# Nanobody substitutions against a DUF4326 domain-containing protein

The target is a DUF4326 domain-containing protein from Actinomycetes.

Target sequence: MTGEARTPRRVRVTWRHKGGRQPSGVVYVGRPTRWGNPYPVQTYGLNEALRRFREHLRARPDLVADAREVLTGYDLACYCPEGQPCHADEWLTLLNTSQVG

Starting nanobody, numbered sequentially along the chain: QVQLVESGGGPVEAGGSLRLSCAASGRTFSKYDFAWFRQAPGKEREFLSVLSPSGRTISIADSVKGRFTMSRDPAKITVYLQMNGLKPEDTAVYYCAASPVGITEYPDLEIMYADWGQGTQVTVSS

Structure prediction before any mutation:
Amino acid sequence: MTGEARTPRRVRVTWRHKGGRQPSGVVYVGRPTRWGNPYPVQTYGLNEALRRFREHLRARPDLVADAREVLTGYDLACYCPEGQPCHADEWLTLLNTSQVG
Amino acid sequence: QVQLVESGGGPVEAGGSLRLSCAASGRTFSKYDFAWFRQAPGKEREFLSVLSPSGRTISIADSVKGRFTMSRDPAKITVYLQMNGLKPEDTAVYYCAASPVGITEYPDLEIMYADWGQGTQVTVSS
Repeated sequence: MTGEARTPRRVRVTWRHKGGRQPSGVVYVGRPTRWGNPYPVQTYGLNEALRRFREHLRARPDLVADAREVLTGYDLACYCPEGQPCHADEWLTLLNTSQVG
Repeated sequence: QVQLVESGGGPVEAGGSLRLSCAASGRTFSKYDFAWFRQAPGKEREFLSVLSPSGRTISIADSVKGRFTMSRDPAKITVYLQMNGLKPEDTAVYYCAASPVGITEYPDLEIMYADWGQGTQVTVSS
């Protein structure tokens, strides 16, 4: 990094593509990592899965505090199609809008 | 967010030993999993081993099991790879990588690792 600050973004995971490479400065936030949505879209549908994920984050201030410590500054990767809302958007909203301690 | 600098590489004779160091910088060292990968000329990057924040080996590749051991020193903010019984096929650039995701599955997938060092060359002569 050239010392230039930039706003973290959501990145779509392409690791199943032949020839795909992990980009530097990107954290995968899907299951089974601790940052994943424990409510699969396949089970709950998109809207319900995201609603439950927001509740999950509200119930886990310890998880959110850890995320602010270790995820701030990284682009966040998930499998969700570009343009489709996903749990990574919730993380980016939280992390890009700092809470004053 | 973690800057990683590998060192300790160099020429070594077959059967010899070498300890690689990965100096980390950043206040979150204690929350990261750390892994070593290597890349031989003309080959894809190969996963070797990953160490939990508590210092427990989560996974190790069969090709190096019994010969390579990872450890970490929180006081020095450094991760090590002890390599014994080195063979010419161990010749590669060795990379340290760090992950804040809590590795439990797929330790060999590069997407799991957010920060990478520039690498250190190990050359094993026969």

Every structure and effect described here is a likely but unverified prediction from a structural model.

## K31E

Problem: The binder's K31, in CDR1, rests against target E69 and V70 and forms a salt bridge with E69. Can you tell me whether K31E improves the predicted affinity?

Solution: No, predicted affinity drops sharply, and the mutant has no reliable bound structure. Reversing the charge probably turns attraction to E69 into repulsion. The starting nanobody remains the working design, the best so far and the basis for the next mutant.

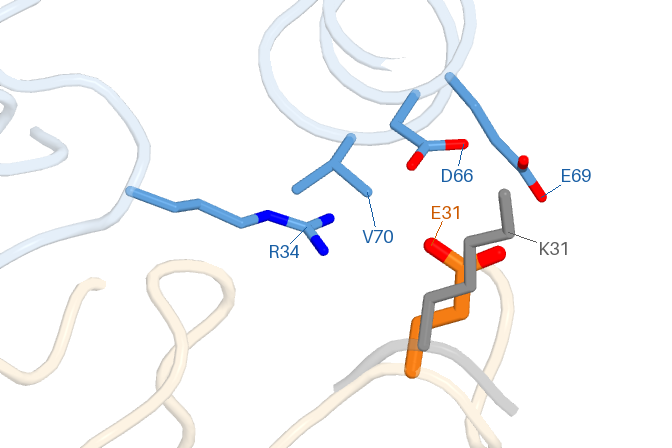
K31E near target R34, D66, E69 and V70, with the old side chain gray, the new one orange and target residues blue. Throughout, dashed lines are the polar contacts of just the one model drawn; the discussion ignores those that don't recur across predictions.

## Y32G

Problem: The binder's Y32, also in CDR1, hydrogen-bonds to target Y74. Could Y32G give a tighter hold in the model?

Solution: No, the modelled hold is far looser, with no convincing placement on the target. Glycine removes the whole side chain and frees the backbone, so the loop may lose its shape. Y32 stays.

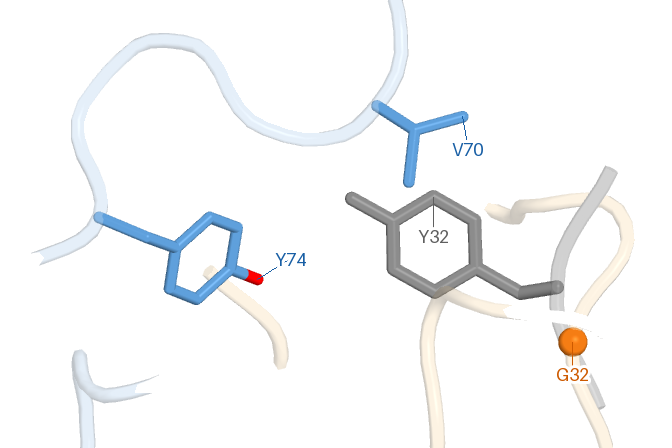
Y32G with target V70 and Y74.

## M112F

Problem: In CDR3, the binder's M112 lies against target Y28. Can I order M112F without worrying about losing predicted binding?

Solution: Yes, binding is predicted to improve. F112 keeps Y28 and also reaches target P32 and T33. Its broad, rigid ring probably covers this patch better than methionine does. The gain comes even though binder Y106 leaves target P32 and binder A114 loses a backbone hydrogen bond to target G25. M112F enters the working design.

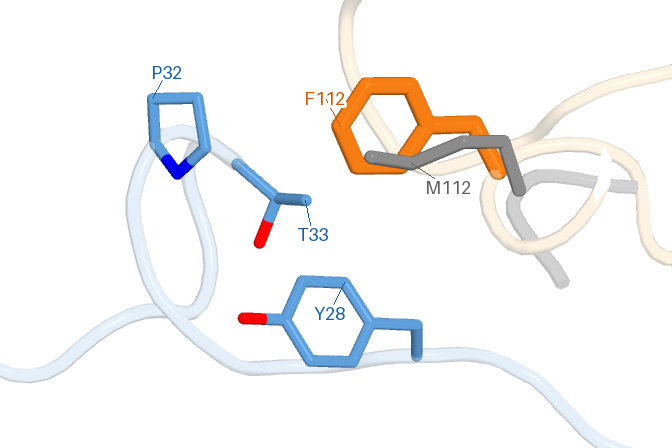
M112F with target Y28, P32 and T33.

## G102R

Problem: The binder's G102, in CDR3, only grazes target R34. Would you tell me whether G102R raises the computed affinity?

Solution: No, computed affinity falls steeply, and the model cannot settle on a complex. The loop may need glycine's small size or backbone freedom, and a positive charge near R34 could add to the trouble. G102 stays.

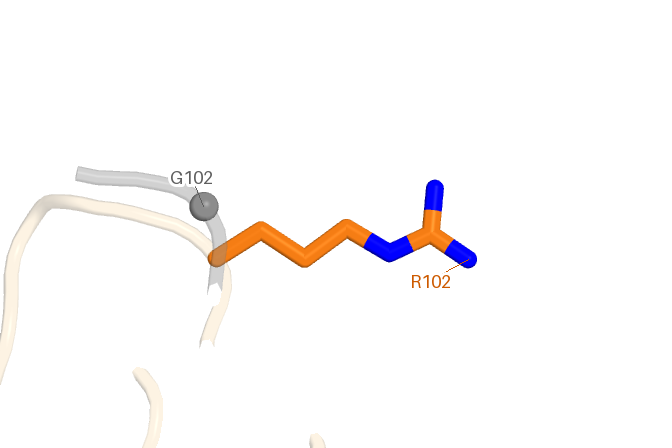
G102R, with no target residue close enough to be drawn.

## L109M

Problem: The binder's L109, in CDR3, makes no lasting contact with the target. Could L109M tighten the predicted hold?

Solution: No, the predicted hold stays similar. Methionine finds no stable partner either, though binder framework residue R45 gains a hydrogen bond to the backbone of target G20. Exchanging one unengaged hydrophobic side chain for another seems to matter little, and L109 is kept.

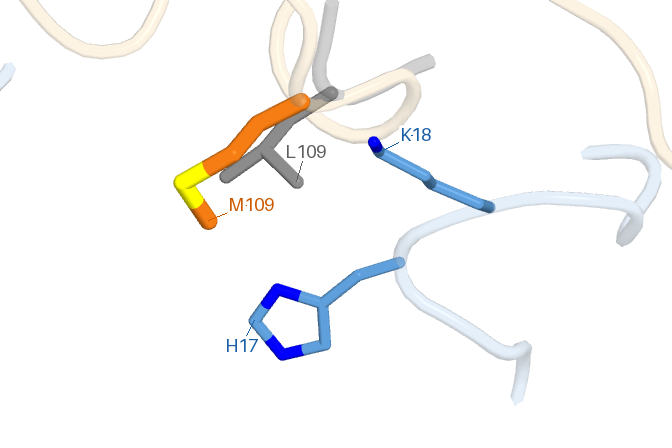
L109M with target H17 and K18.

## Y113H

Problem: The binder's Y113, in CDR3, just brushes target Q22. Going by the model, is Y113H safe to order without losing binding?

Solution: No, binding likely drops a great deal, and no trustworthy complex emerges. So light a contact does not explain the loss, but tyrosine may support the fold of CDR3. Y113 stays.

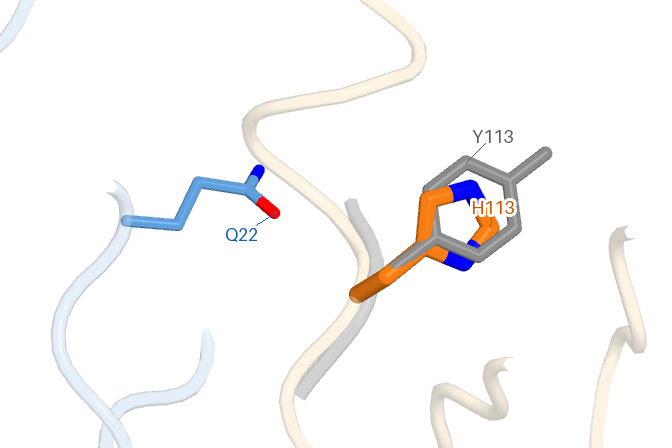
Y113H with target Q22.

## R27K

Problem: The binder's R27, in CDR1, hydrogen-bonds to the backbone of target E69. I'd be obliged if you could say whether R27K improves the predicted affinity.

Solution: No, predicted affinity is steady. K27 has no persistent target contact, while binder E44 comes to rest against target K18. The arginine's hydrogen bond appears dispensable, but with no overall gain the working design keeps R27.

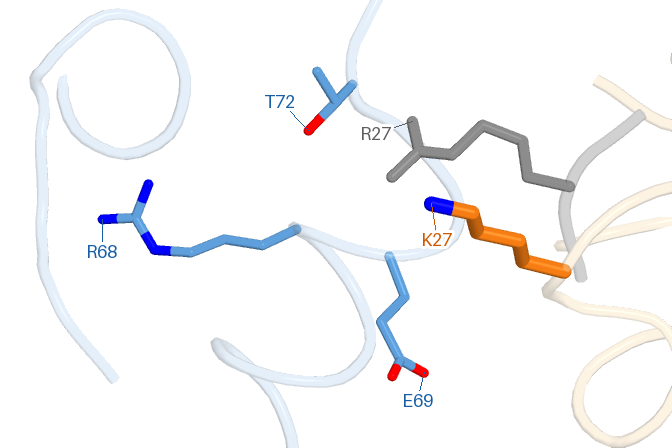
R27K with target R68, E69 and T72.

## E110D

Problem: The binder's E110, in CDR3, sits against target G20. Could E110D give the binder a firmer modelled grip?

Solution: No, the modelled grip is about the same. D110 touches target K18, hydrogen-bonds to the backbone of G19 and makes a backbone-to-backbone hydrogen bond with H17. These bonds may merely replace bonds to water, which shows why new contacts need not mean progress. E110 is retained.

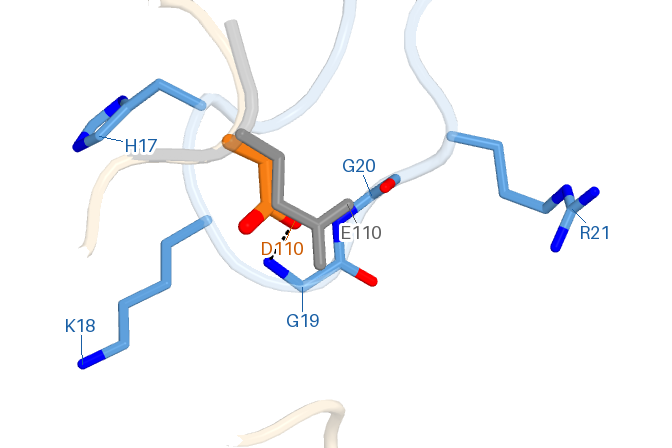
E110D with target H17, K18, G19, G20 and R21.

## V101F

Problem: The binder's V101, in CDR3, nestles against target T33 and W35, and its backbone hydrogen-bonds to that of R34. Can I order V101F and expect to keep binding?

Solution: No, binding is expected to fall heavily, and the mutant finds no dependable position. Phenylalanine is hydrophobic like valine, but is probably too large to let the two backbones meet. V101 stays.

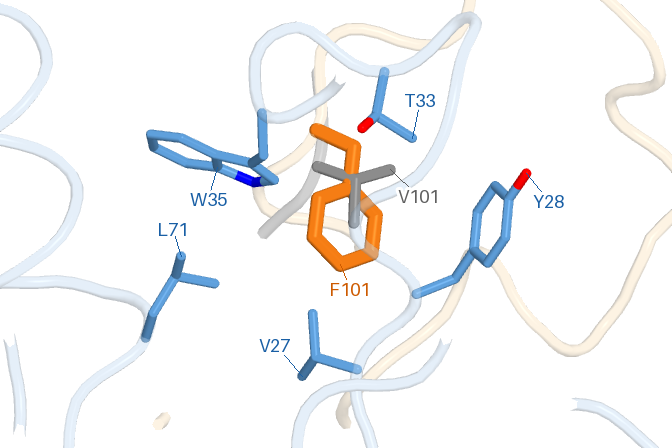
V101F with target V27, Y28, T33, W35 and L71.

## I111H

Problem: The binder's I111, in CDR3, contacts target V13 and Y28 and makes a hydrogen bond involving the backbone with target Q22. Can you tell me whether I111H improves the computed affinity?

Solution: No, computed affinity drops sharply, leaving the binding arrangement uncertain. A flat, polar ring is probably a poor replacement for a branched aliphatic group on this hydrophobic patch. I111 stays.

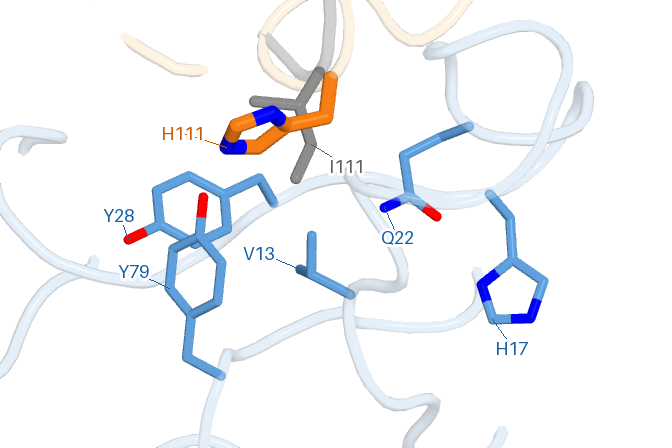
I111H with target V13, H17, Q22, Y28 and Y79.

## V101K

Problem: Return to the binder's V101, with its side chain on target T33 and W35 and its backbone bonded to R34. Could V101K give a tighter predicted hold?

Solution: No, the predicted hold is much looser. K101 only skims R34 and W35. Binder P100 loses its backbone hydrogen bond to target W35, and binder K31 its salt bridge to target D66. New contacts, from binder Q1 and A114 to target G25 and from binder Y106 to target P32, do not compensate. A long, charged side chain apparently cannot occupy valine's place, so V101 remains.

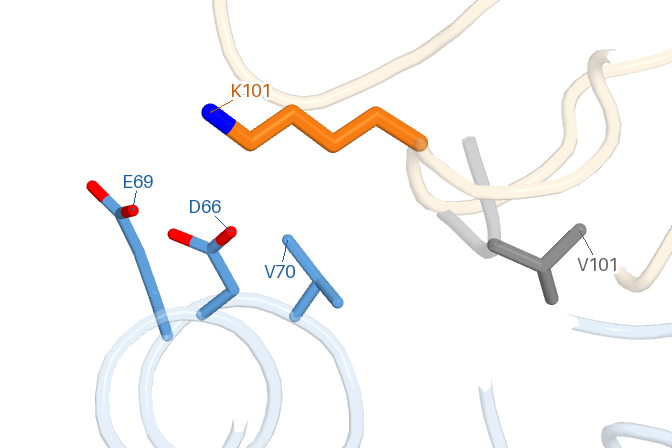
V101K with target D66, E69 and V70, the old binder laid onto the new pose.

## V101Y

Problem: Once more we start from the binder's V101, seated against target T33, R34 and W35. Can I order V101Y with no fear of losing predicted binding?

Solution: No, binding likely drops severely, and the model offers no credible complex. Phenylalanine, lysine and tyrosine differ in chemistry but all exceed valine in size, which suggests a tight space. V101 is kept.

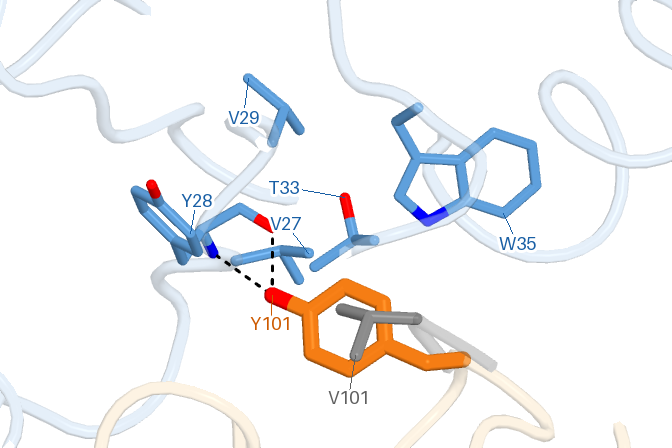
V101Y with target V27, Y28, V29, T33 and W35.

## G102E

Problem: The binder's G102 makes only glancing contact with target R34. Would you tell me whether G102E improves the modelled affinity?

Solution: No, modelled affinity drops, though less than with arginine. E102 lies along R34 and forms a salt bridge with it. Since both charges lose to glycine, a side chain here may strain the loop by more than a salt bridge repays. G102 stays.

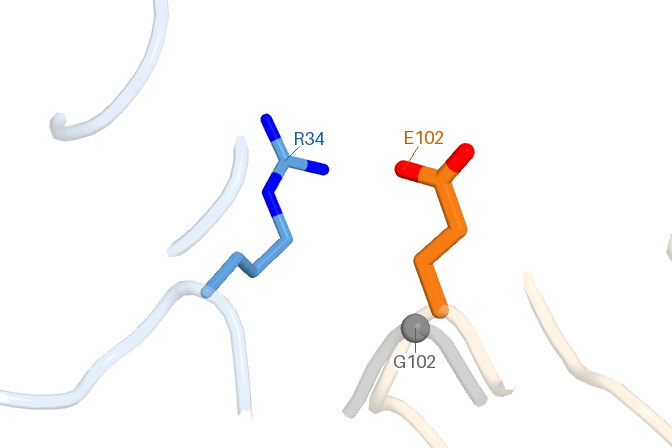
G102E with target R34.

## D115N

Problem: The binder's D115, at the end of CDR3, hydrogen-bonds to target Y74. Could D115N strengthen the computed hold?

Solution: No, the computed hold stays similar. Asparagine preserves the hydrogen bond, so the position seems to need a polar partner for Y74 more than a negative charge. The working design keeps D115.

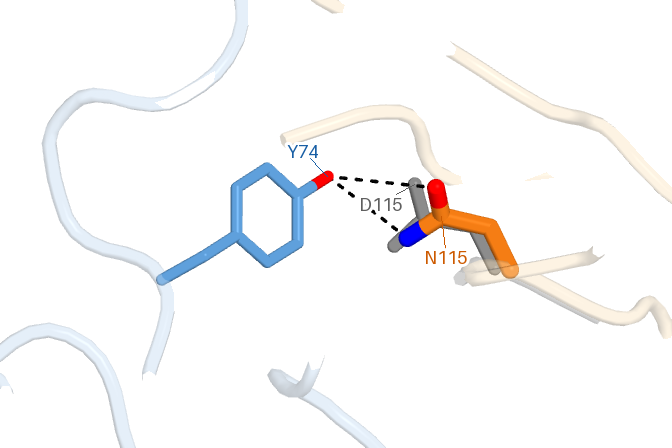
D115N with target Y74.

## E105D

Problem: The binder's E105, in CDR3, leans on target P32. Can I order E105D without expecting weaker binding?

Solution: No, binding likely drops. D105 has no lasting target contact, and binder K31 loses its salt bridge to target E69. The charge is unchanged, so glutamate's extra methylene is probably what lets it reach P32. E105 stays.

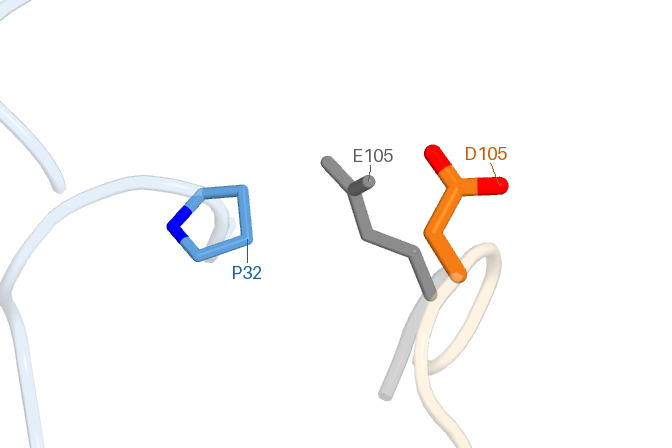
E105D with target P32.

## Y113W

Problem: The binder's Y113 has only its faint contact with target Q22. Please tell me whether Y113W improves the predicted affinity.

Solution: No, predicted affinity falls steeply, with no reliable bound structure. Both a smaller and a larger ring lose badly. The target contacts do not account for this, and tyrosine may have a specific fit within the binder itself. Y113 remains.

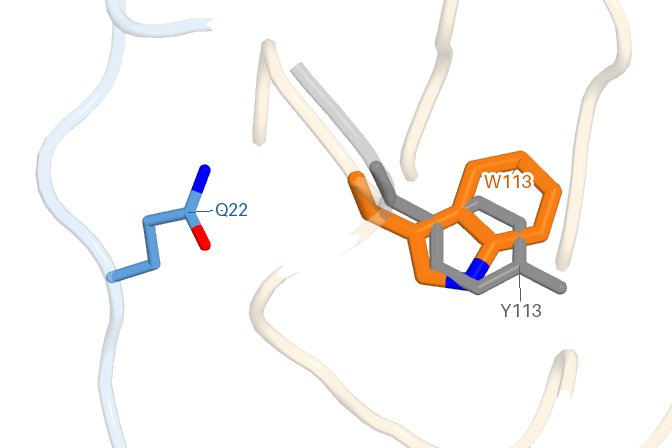
Y113W with target Q22.

## L109Q

Problem: The binder's L109 still has no regular partner on the target. Could L109Q give a tighter hold in the model?

Solution: No, the modelled hold is looser. Q109 comes just within reach of target R16, which does not explain the decline. Perhaps a neutral amide gives up hydrophobic character without gaining a strong interaction. L109 is kept.

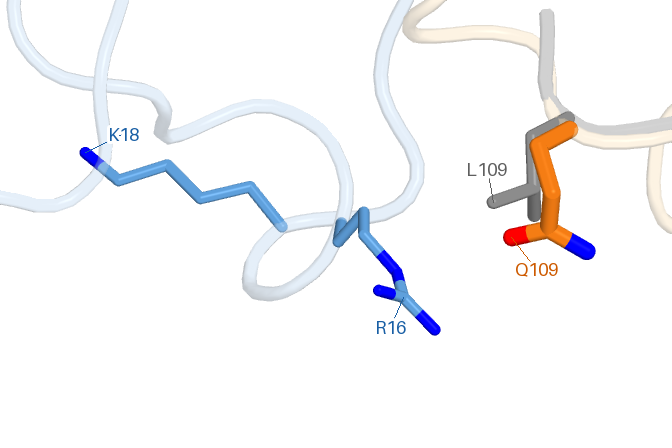
L109Q with target R16 and K18.

## L109D

Problem: Take the binder's unengaged L109 again. Can I order L109D without worrying about a predicted loss of binding?

Solution: Yes, binding is predicted to improve. D109 forms a salt bridge with target R16, and binder I111 now rests against that arginine too. Neither methionine nor glutamine helped, so the negative charge is the likely advantage beside this basic target loop. L109D joins M112F in the working design.

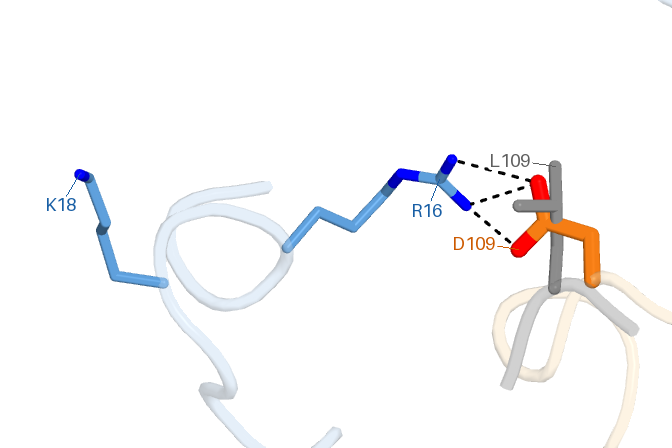
L109D with target R16 and K18.

## Y32L

Problem: The binder's Y32 still hydrogen-bonds to target Y74. Can you tell me whether Y32L improves the computed affinity?

Solution: Yes, computed affinity improves. L32 has no persistent target contact, so its own contacts do not explain the gain. Evidently the hydrogen bond is not required. Set beside Y32G, this suggests that a substantial hydrophobic side chain supports the binder's loops, with leucine perhaps fitting better. Y32L enters the working design.

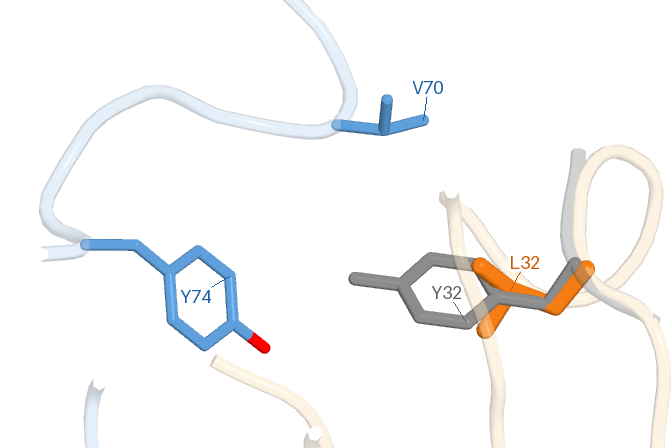
Y32L with target V70 and Y74.

## Y32L+L109D+M112F

The best design overall carries these three substitutions. It is predicted to bind far better than the starting nanobody, and its interface is modelled with confidence.

Final sequence: QVQLVESGGGPVEAGGSLRLSCAASGRTFSKLDFAWFRQAPGKEREFLSVLSPSGRTISIADSVKGRFTMSRDPAKITVYLQMNGLKPEDTAVYYCAASPVGITEYPDDEIFYADWGQGTQVTVSS

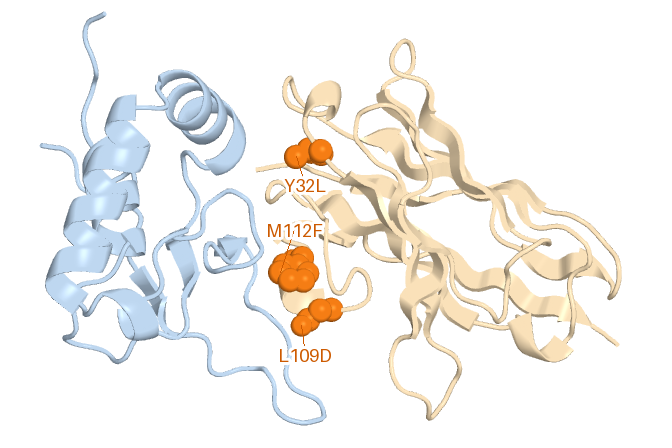
The whole final complex, with the target pale blue, the binder pale orange and the side chains that differ from the start as orange spheres.

## What this target wants from a binder

The predictions favor an interface carried mainly by CDR3, with closely fitted hydrophobic side chains. Binder P100 lies on target V27 and V70, and a compact V101 sits on T33 and W35, with backbone hydrogen bonds to W35 and R34 securing the pair. An aliphatic I111 covers target V13, R16, Y28 and Y79, while an aromatic F112 spans Y28, P32 and T33.

Around this core, the model prefers a positive residue at binder position 31, facing target D66 and E69, and a negative one at 109, facing R16. Position 105 does better with glutamate's reach toward target P32, and 115 accepts aspartate or asparagine as a partner for Y74. It also favors L32, G102 and Y113 in the binder, probably for loop shape, since they touch the target little if at all. Conservative substitutions at 27 and 110 make little predicted difference.

The predictions argue against an acid at binder position 31, glycine at 32, larger residues at 101, either charge at 102, a shorter acid at 105, glutamine at 109, histidine at 111, and histidine or tryptophan at 113.